The starting design is a 63-residue minibinder that lays its first helix across the target, an MPN domain-containing protein from an unclassified Chloroflexota bacterium.

Target: MLKIPANIYAEMLAHLGQDYPDEGCGLLGGREGIVSRHFPTTNVEPVDKYIRYLIDPKEQLAAEEALDEEDLELVAIYHSHTHTPAYPSPTDVRTAYYPDSFYVLVSLTDPANPVIHAYKIHKADPWGATGEITEEDLVIE

Starting design: EERREIRRYIKKIKRIIRILQQVREHSRDGDWEEYKDLIDFLEEELIKAERRLLEEMMREEEE

Predicted starting complex, target first:
Amino acid sequence: MLKIPANIYAEMLAHLGQDYPDEGCGLLGGREGIVSRHFPTTNVEPVDKYIRYLIDPKEQLAAEEALDEEDLELVAIYHSHTHTPAYPSPTDVRTAYYPDSFYVLVSLTDPANPVIHAYKIHKADPWGATGEITEEDLVIE
Amino acid sequence: EERREIRRYIKKIKRIIRILQQVREHSRDGDWEEYKDLIDFLEEELIKAERRLLEEMMREEEE
Repeated sequence: MLKIPANIYAEMLAHLGQDYPDEGCGLLGGREGIVSRHFPTTNVEPVDKYIRYLIDPKEQLAAEEALDEEDLELVAIYHSHTHTPAYPSPTDVRTAYYPDSFYVLVSLTDPANPVIHAYKIHKADPWGATGEITEEDLVIE
Repeated sequence: EERREIRRYIKKIKRIIRILQQVREHSRDGDWEEYKDLIDFLEEELIKAERRLLEEMMREEEE
């Protein structure tokens, strides 16, 4: 189960809205599925940010190092879909390298009514193109 | 402790490998070979560090 504080969810929506209609992304830190830190990140996808995202490697490294310093974990990696449902794409699965983290999708197909879901992605080959997507319980409070 | 420092080093190497794999997947075709070489180098460093951790665990057992 993933727990996101309401104030952090509001920060996530504000960040994703600023990137709209491009995909936005960020990182959530905490412990045991309880989010306590938010790292909004820059989408540096070189080809088409409208349909793909890549978290700035320097920002991701800095966030994960900050979490280590605080004895926290990378609880979730989030991004938005601006034209498709809140479900991992084949590209999202292929680039999912954090099996212990939640993958959080926010669909802004209707920006006035965001839809959010959380998943775990397990791959037999960690670098492989296919995997098992499991929807996980999500609480915002 | 020596084991704690080795484990921390292993964690950092794994993190860098994951980040580089993400960048590689978004790279132009011509850049893939350079990322592969760097990833291969880091994977060799990971193997060395894991071996060192095992050796430290065995040395402490003998003491």

Along that helix, binder Lys11 and Arg15 face an acidic stretch of the target, Glu64 and Asp68. Binder Ile19 and Val23 rest near target Pro57, while binder Ile17, Arg18 and Gln21 meet an aromatic patch formed by target Tyr97, Tyr98 and Trp127. Farther along, binder Glu25 pairs with target Arg94.

All structures and binding outcomes here are computed predictions, not measurements. Each variant changes the binder and is compared with the working design, the best so far. Only an improvement is carried forward.

## Variant 1: positions 25 and 43

Glu25 forms a salt bridge with target Arg94 and rests on Thr95; Glu43 only grazes target Trp127. Should we expect Glu25→Ile with Glu43→Thr to leave binding intact, or change it?

Change it for the worse, the prediction says. No reliable pose emerges. Losing the salt bridge may matter, but the two changes cannot be separated.

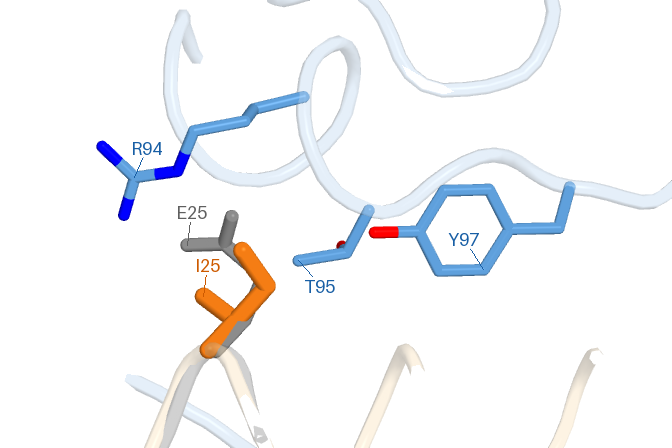
Glu25→Ile near target Arg94, Thr95 and Tyr97, with the old side chain gray, the new one orange and target residues blue. In every panel, a dashed line is a polar contact in that particular model; the description keeps to bonds found in a majority of the models.

## Variant 2: positions 15 and 21

Arg15 rests on target Leu61 and forms salt bridges with Glu64 and Asp68; Gln21 lies against target Tyr97 and Trp127. Is a variant with Arg15→Glu and Gln21→Lys likely to gain or lose affinity?

It is predicted to lose a great deal, and its placement is uncertain. Glutamate facing an acidic surface suggests repulsion, though Lys21 could contribute.

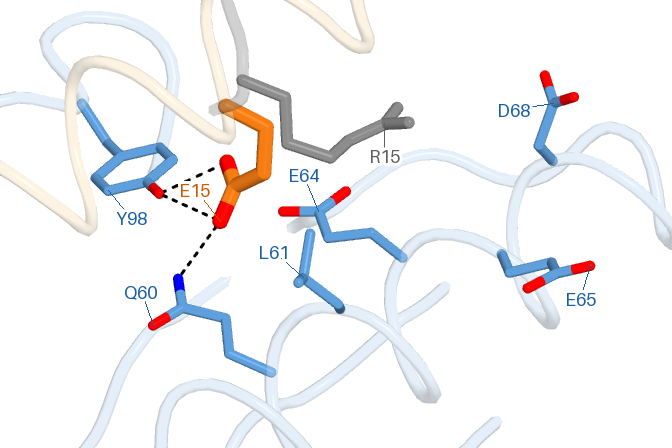
Arg15→Glu near target Leu61, Glu64, Glu65 and Asp68.

## Variant 3: position 23

Val23 sits against target Pro57. What is the likely effect of Val23→Phe?

Likely a loss in binding. The model finds no convincing pose, perhaps because the ring needs more room than this site offers.

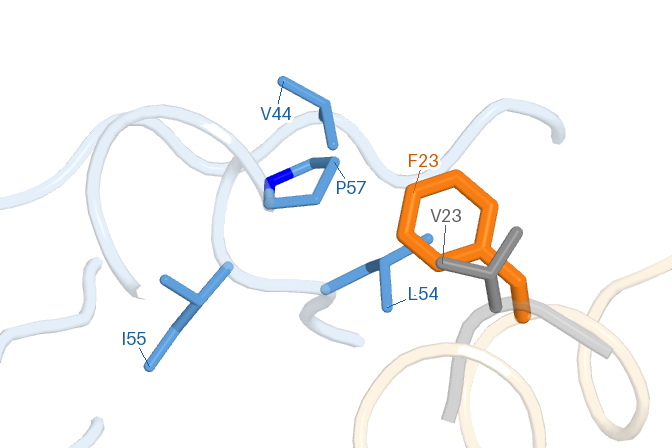
Val23→Phe near target Val44, Leu54, Ile55 and Pro57.

## Variant 4: position 12

Lys12 has no lasting contact with the target. If the working design acquires Lys12→Arg, which way does binding move?

Probably nowhere. Arg12 forms a salt bridge with target Glu65, but binder Arg15 loses its bridge to Asp68, so the two effects may cancel.

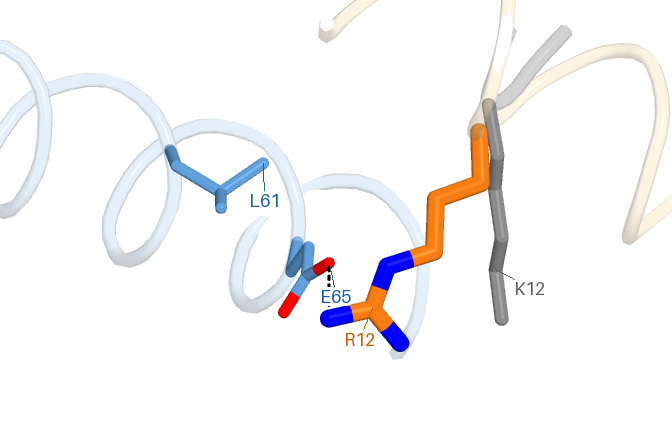
Lys12→Arg near target Leu61 and Glu65.

## Variant 5: positions 11 and 19

Lys11 forms a salt bridge with target Asp68, and Ile19 nestles against target Pro57, Gln60 and Leu61. Should we expect Lys11→Ile with Ile19→Thr to alter binding?

Predicted binding stays about the same, but in a different pose. Ile11 makes no stable contact, and Thr19 just brushes target Leu54, Thr95 and Tyr97. The tie therefore says little about what the original pose needs.

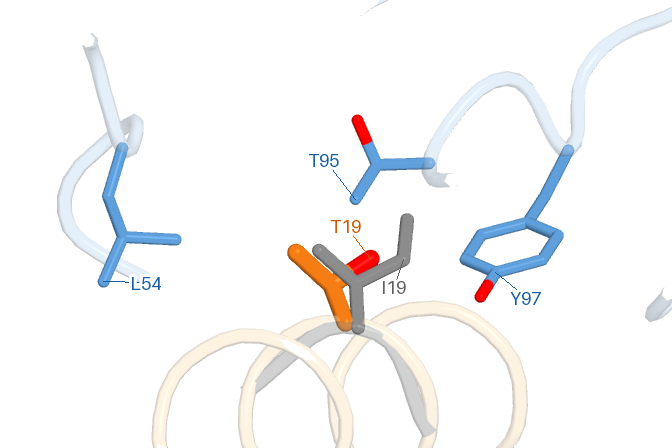
Ile19→Thr near target Leu54, Thr95 and Tyr97, with the old binder laid onto the new pose.

## Variant 6: position 25

Glu25 reaches target Arg94 and Thr95. Is the Glu25→Asp variant likely to gain or lose affinity?

Likely to lose it. Asp25 touches target Thr95 and hydrogen-bonds to Tyr97, but the salt bridge is gone. The charge is unchanged, so the shorter side chain probably falls short of Arg94.

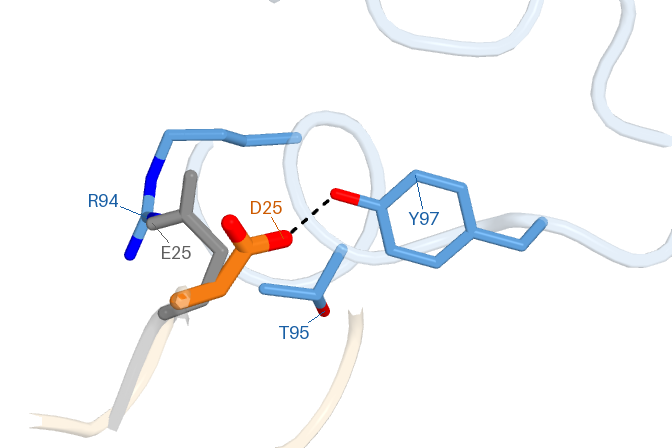
Glu25→Asp near target Arg94, Thr95 and Tyr97.

## Variant 7: position 25

What is the likely effect of Glu25→Tyr, at the residue that pairs with target Arg94 and touches Thr95?

Likely no real change. Tyr25 lies against both residues, and binder Arg18 gains a salt bridge with target Glu64. Together with the aspartate result, this suggests that reaching Arg94 matters more than carrying a negative charge.

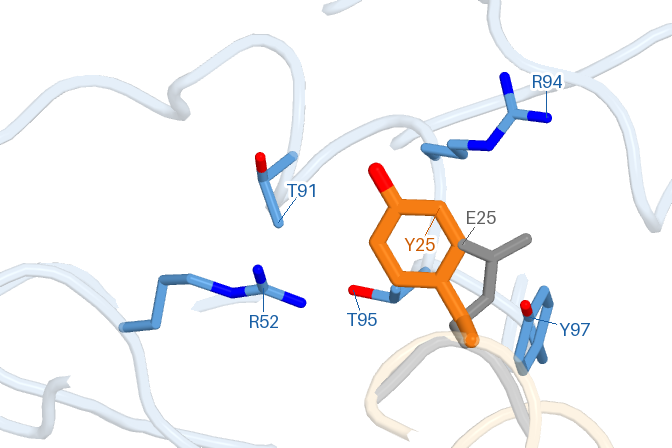
Glu25→Tyr near target Arg52, Arg94, Thr95 and Tyr97.

## Variant 8: position 15

Arg15 contacts target Leu61, Glu64 and Asp68. If the working design acquires Arg15→Ile, which way does binding move?

It is predicted to stay flat. Ile15 touches only Glu64, while binder Lys12 picks up a salt bridge with target Glu65 that may offset those lost.

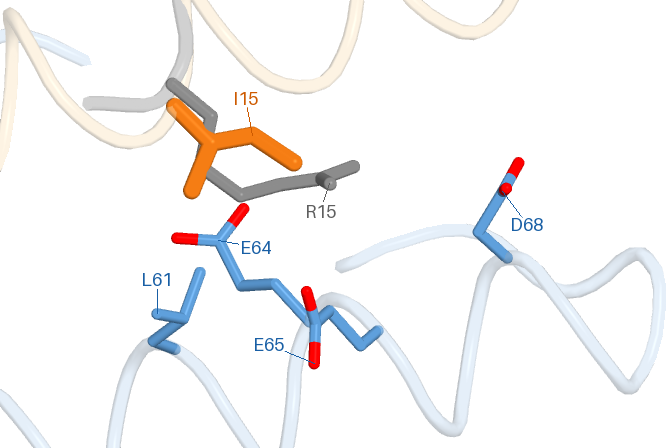
Arg15→Ile near target Leu61, Glu64, Glu65 and Asp68.

## Variant 9: position 15

Should we expect Arg15→Glu alone, replacing the partner of target Glu64 and Asp68, to leave binding intact?

No, predicted binding falls sharply, with no dependable pose. Since uncharged isoleucine is tolerated, repulsion is a likelier cause than the missing salt bridges. This change could account for the loss in variant 2 by itself.

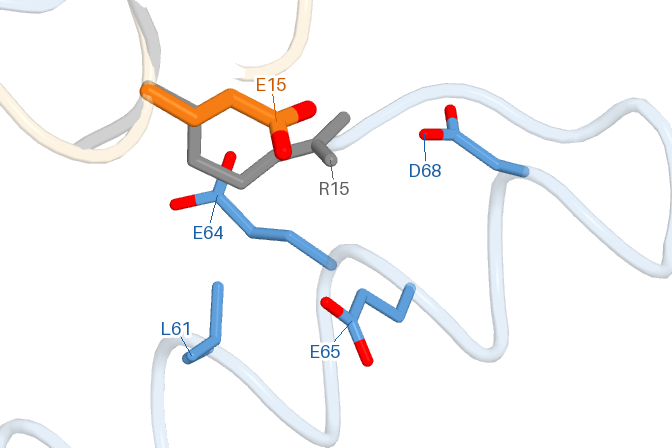
Arg15→Glu near target Leu61, Glu64, Glu65 and Asp68, with the variant laid onto the earlier pose.

## Variant 10: position 15

Is Arg15→Thr, at the same contact with target Leu61, Glu64 and Asp68, likely to gain or lose affinity?

Likely neither. Thr15 hydrogen-bonds to Glu64. Binder Arg8 now pairs with target Asp68, and binder Arg18 hydrogen-bonds to the backbone of target Tyr97, although binder Val23 leaves Pro57. Neighbors again seem to compensate.

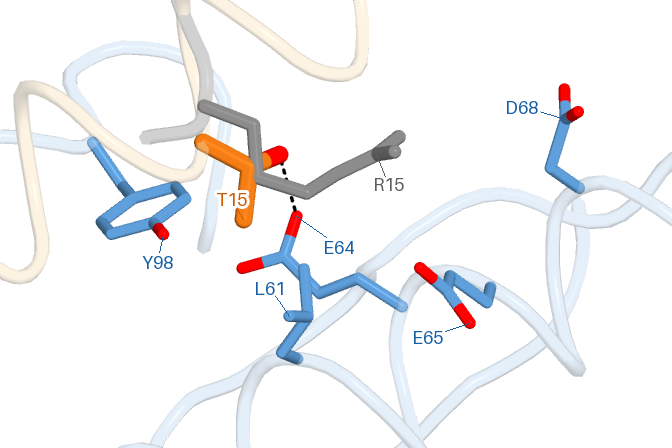
Arg15→Thr near target Leu61, Glu64, Glu65 and Asp68.

## Variant 11: position 15

What is the likely effect of Arg15→Leu, where arginine lies on target Leu61 and bridges to Glu64 and Asp68?

Likely a large loss in binding, with no settled pose. Lost charge alone cannot explain it, since isoleucine and threonine are tolerated. Side-chain shape may matter, but the contacts offer no answer.

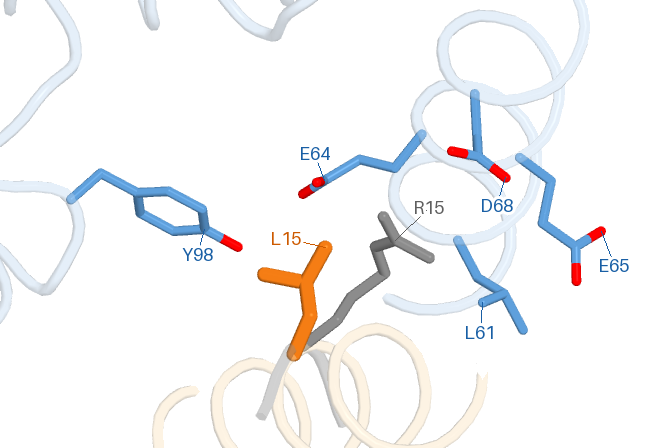
Arg15→Leu near target Leu61, Glu64, Glu65 and Asp68.

## Variant 12: positions 18 and 25

Arg18 lies against target Tyr97 and Tyr98, and Glu25 pairs with target Arg94. With Arg18→Gln and Glu25→Ala, which way does binding move?

Steeply downward, most likely, and the binder cannot be placed reliably. Both side chains shorten, which may loosen two contacts at once; their shares of the loss are unknown.

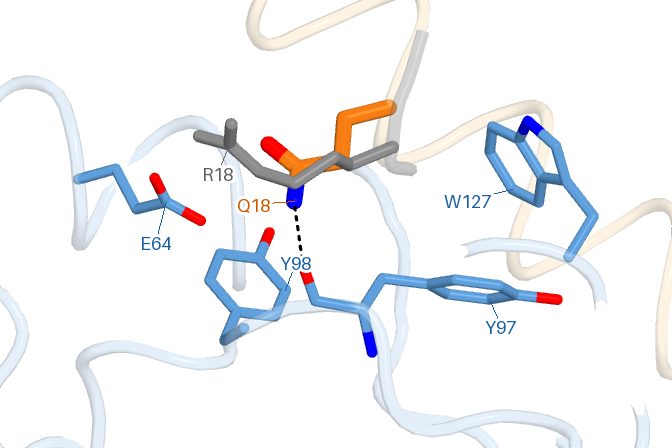
Arg18→Gln near target Glu64, Tyr97, Tyr98 and Trp127.

## Variant 13: positions 18 and 25

Should we expect Arg18→Tyr with Glu25→Trp to alter binding, given the same contacts with target Tyr97, Tyr98 and Arg94?

Yes, it is predicted to be much worse, without a trustworthy pose. Tyrosine is tolerated at position 25, so a ring there is not necessarily the problem. Tryptophan's greater bulk, the loss of Arg18, or both may be responsible.

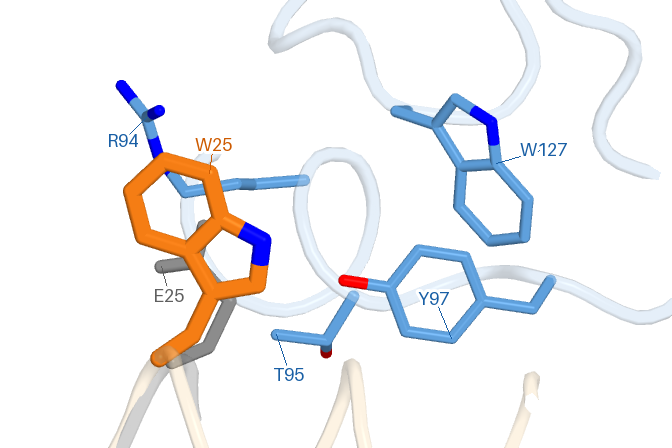
Glu25→Trp near target Arg94, Thr95, Tyr97 and Trp127.

## Variant 14: positions 22 and 26

Gln22 hydrogen-bonds to target Gln60 and touches Tyr97; His26 hydrogen-bonds to target Glu45 and rests on Leu54. Is a variant with Gln22→Trp and His26→Tyr likely to gain or lose affinity?

Likely to lose it heavily. No clear pose results. Two larger side chains on successive turns may crowd the interface, though neither is tested alone.

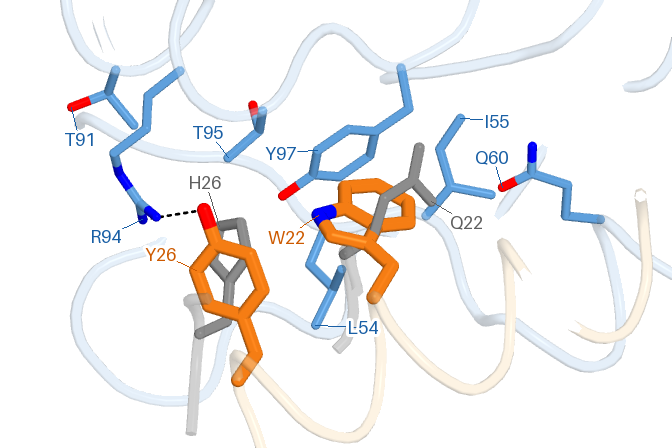
His26→Tyr and Gln22→Trp near target Leu54, Gln60, Thr95 and Tyr97.

## Variant 15: positions 23 and 25

Val23 touches target Pro57, and Glu25 bridges to target Arg94. What is the likely effect of Val23→Leu with Glu25→Asp?

Likely a loss in binding, with the pose left in doubt. Asp25 is unfavorable on its own, so leucine's part remains unclear, beyond its failure to rescue the variant.

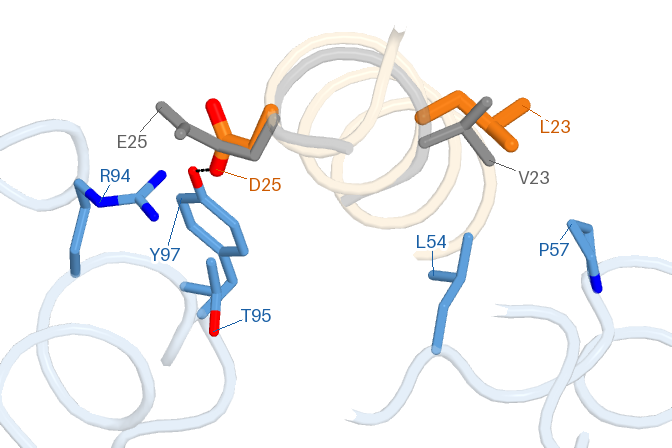
Glu25→Asp and Val23→Leu near target Leu54, Pro57, Arg94 and Thr95.

## Variant 16: positions 15 and 21

Arg15 contacts target Leu61, Glu64 and Asp68, while Gln21 meets target Tyr97 and Trp127. With Arg15→Lys and Gln21→Arg, which way does binding move?

Upward, most likely, and both changes enter the working design. Lys15 still rests on Leu61 and Glu64, but its salt bridges go to Glu65 and Asp68. Binder Lys12 and Ile16 gain contacts with target Glu65 and Leu61, respectively. Arg21 keeps the same aromatic partners, whose rings can attract a positive side chain. Either change, or both, could supply the gain.

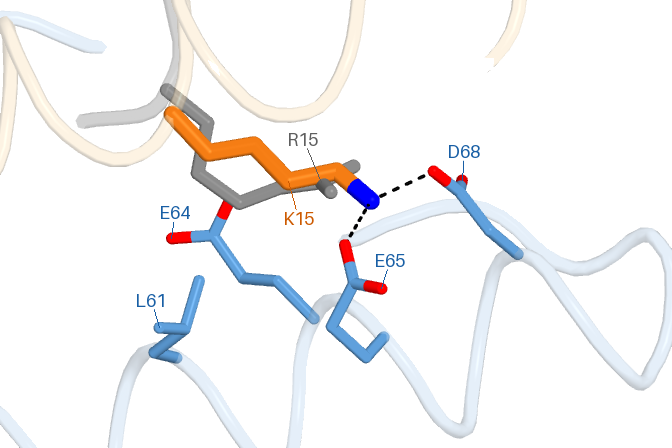
Arg15→Lys near target Leu61, Glu64, Glu65 and Asp68.

## Variant 17: position 41

Phe41, on the second helix, makes no consistent contact with the target. Should we expect Phe41→Trp to leave binding intact, or change it?

Change it greatly for the better, by prediction, so Trp41 joins the working design. It settles against target Pro57, Lys58 and Leu61, its larger ring apparently spanning a gap that phenylalanine leaves open. Binder Val23 moves from Pro57 to Leu54, and binder Lys12 and Glu25 add packing against Leu61 and Arg94. The added packing seems to outweigh the loss of the Lys11 salt bridge to target Asp68 and the Gln22 hydrogen bond to target Gln60.

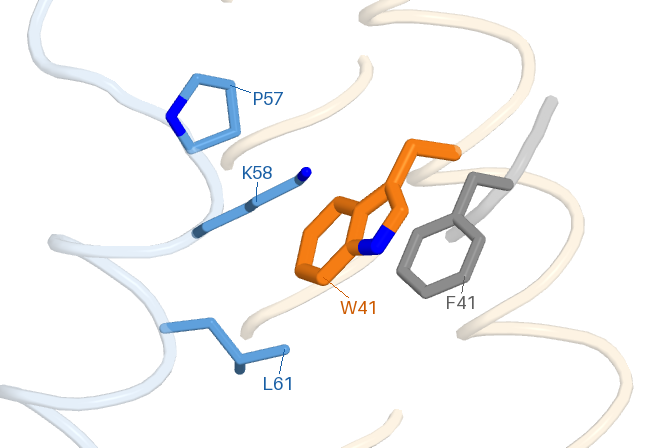
Phe41→Trp near target Pro57, Lys58 and Leu61, with the old binder laid onto the new pose.

## Variant 18: position 23

Val23 now rests on target Leu54. In this setting, is Val23→Phe likely to gain or lose affinity?

Likely to lose a great deal, and no credible pose is found. Phenylalanine fares poorly in both settings, which suggests that space here is tight.

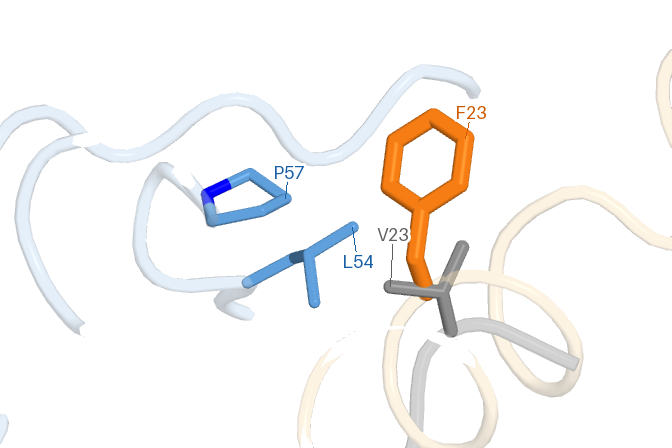
Val23→Phe near target Leu54 and Pro57.

## Variant 19: position 29

Asp29 lies against target Arg52 and forms salt bridges with both Arg52 and Arg94. What is the likely effect of Asp29→Gly?

Likely a large loss in binding. Gly29 keeps no regular contact. The backbone hydrogen bond between binder His26 and target Arg52 also disappears, as does packing by binder Glu25 on Arg94 and Lys12 on Leu61. Aspartate probably anchors this end of the helix, and glycine's flexibility may loosen it further.

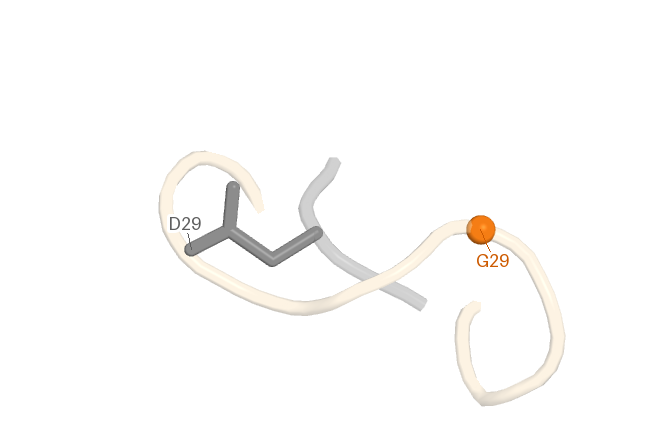
Asp29→Gly, with the old binder laid onto the new pose and no target residue near enough to draw.

## What the target favors

The best design is variant 17, which carries Arg15→Lys, Gln21→Arg and Phe41→Trp. It is predicted to bind far better than the start, with a confidently modeled interface.

Final design: EERREIRRYIKKIKKIIRILRQVREHSRDGDWEEYKDLIDWLEEELIKAERRLLEEMMREEEE

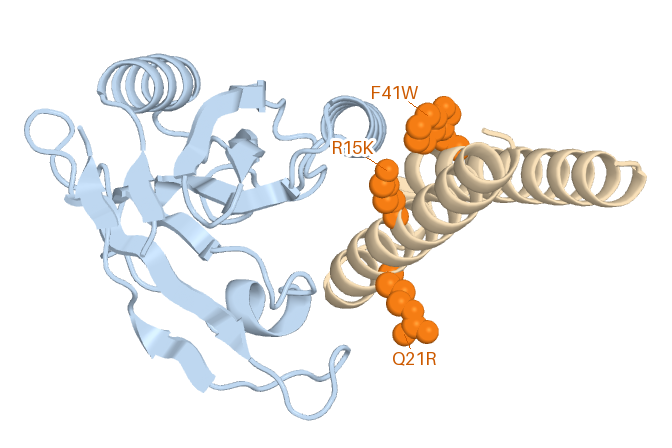
The final complex, with the target pale blue, the binder pale orange and the side chains that differ from the start as orange spheres.

The predictions favor broad nonpolar contact around target Pro57 and Leu61, supplied by binder Trp41 together with Ile16, Ile19, Leu38 and Leu42. Beside it, Val23 suits the apparently tight space by target Leu54, which binder His26 and Tyr35 also touch.

They also favor matching the charges on either side. Binder Lys15 suits target Glu64, Glu65 and Asp68, although isoleucine and threonine can stand in for the original arginine. Target Arg52 and Arg94 are best met by binder Asp29 and a side chain with enough reach at position 25, glutamate or tyrosine. Binder Arg18 and Arg21 cover the target's aromatic patch, though neither is tested alone.

The modeled results argue against glutamate or leucine at binder position 15, phenylalanine at 23, aspartate at 25 and glycine at 29. They also discourage paired aromatic replacements at 18 and 25, or at 22 and 26. Added bulk pays off in these predictions at position 41, where there seems to be a gap to fill.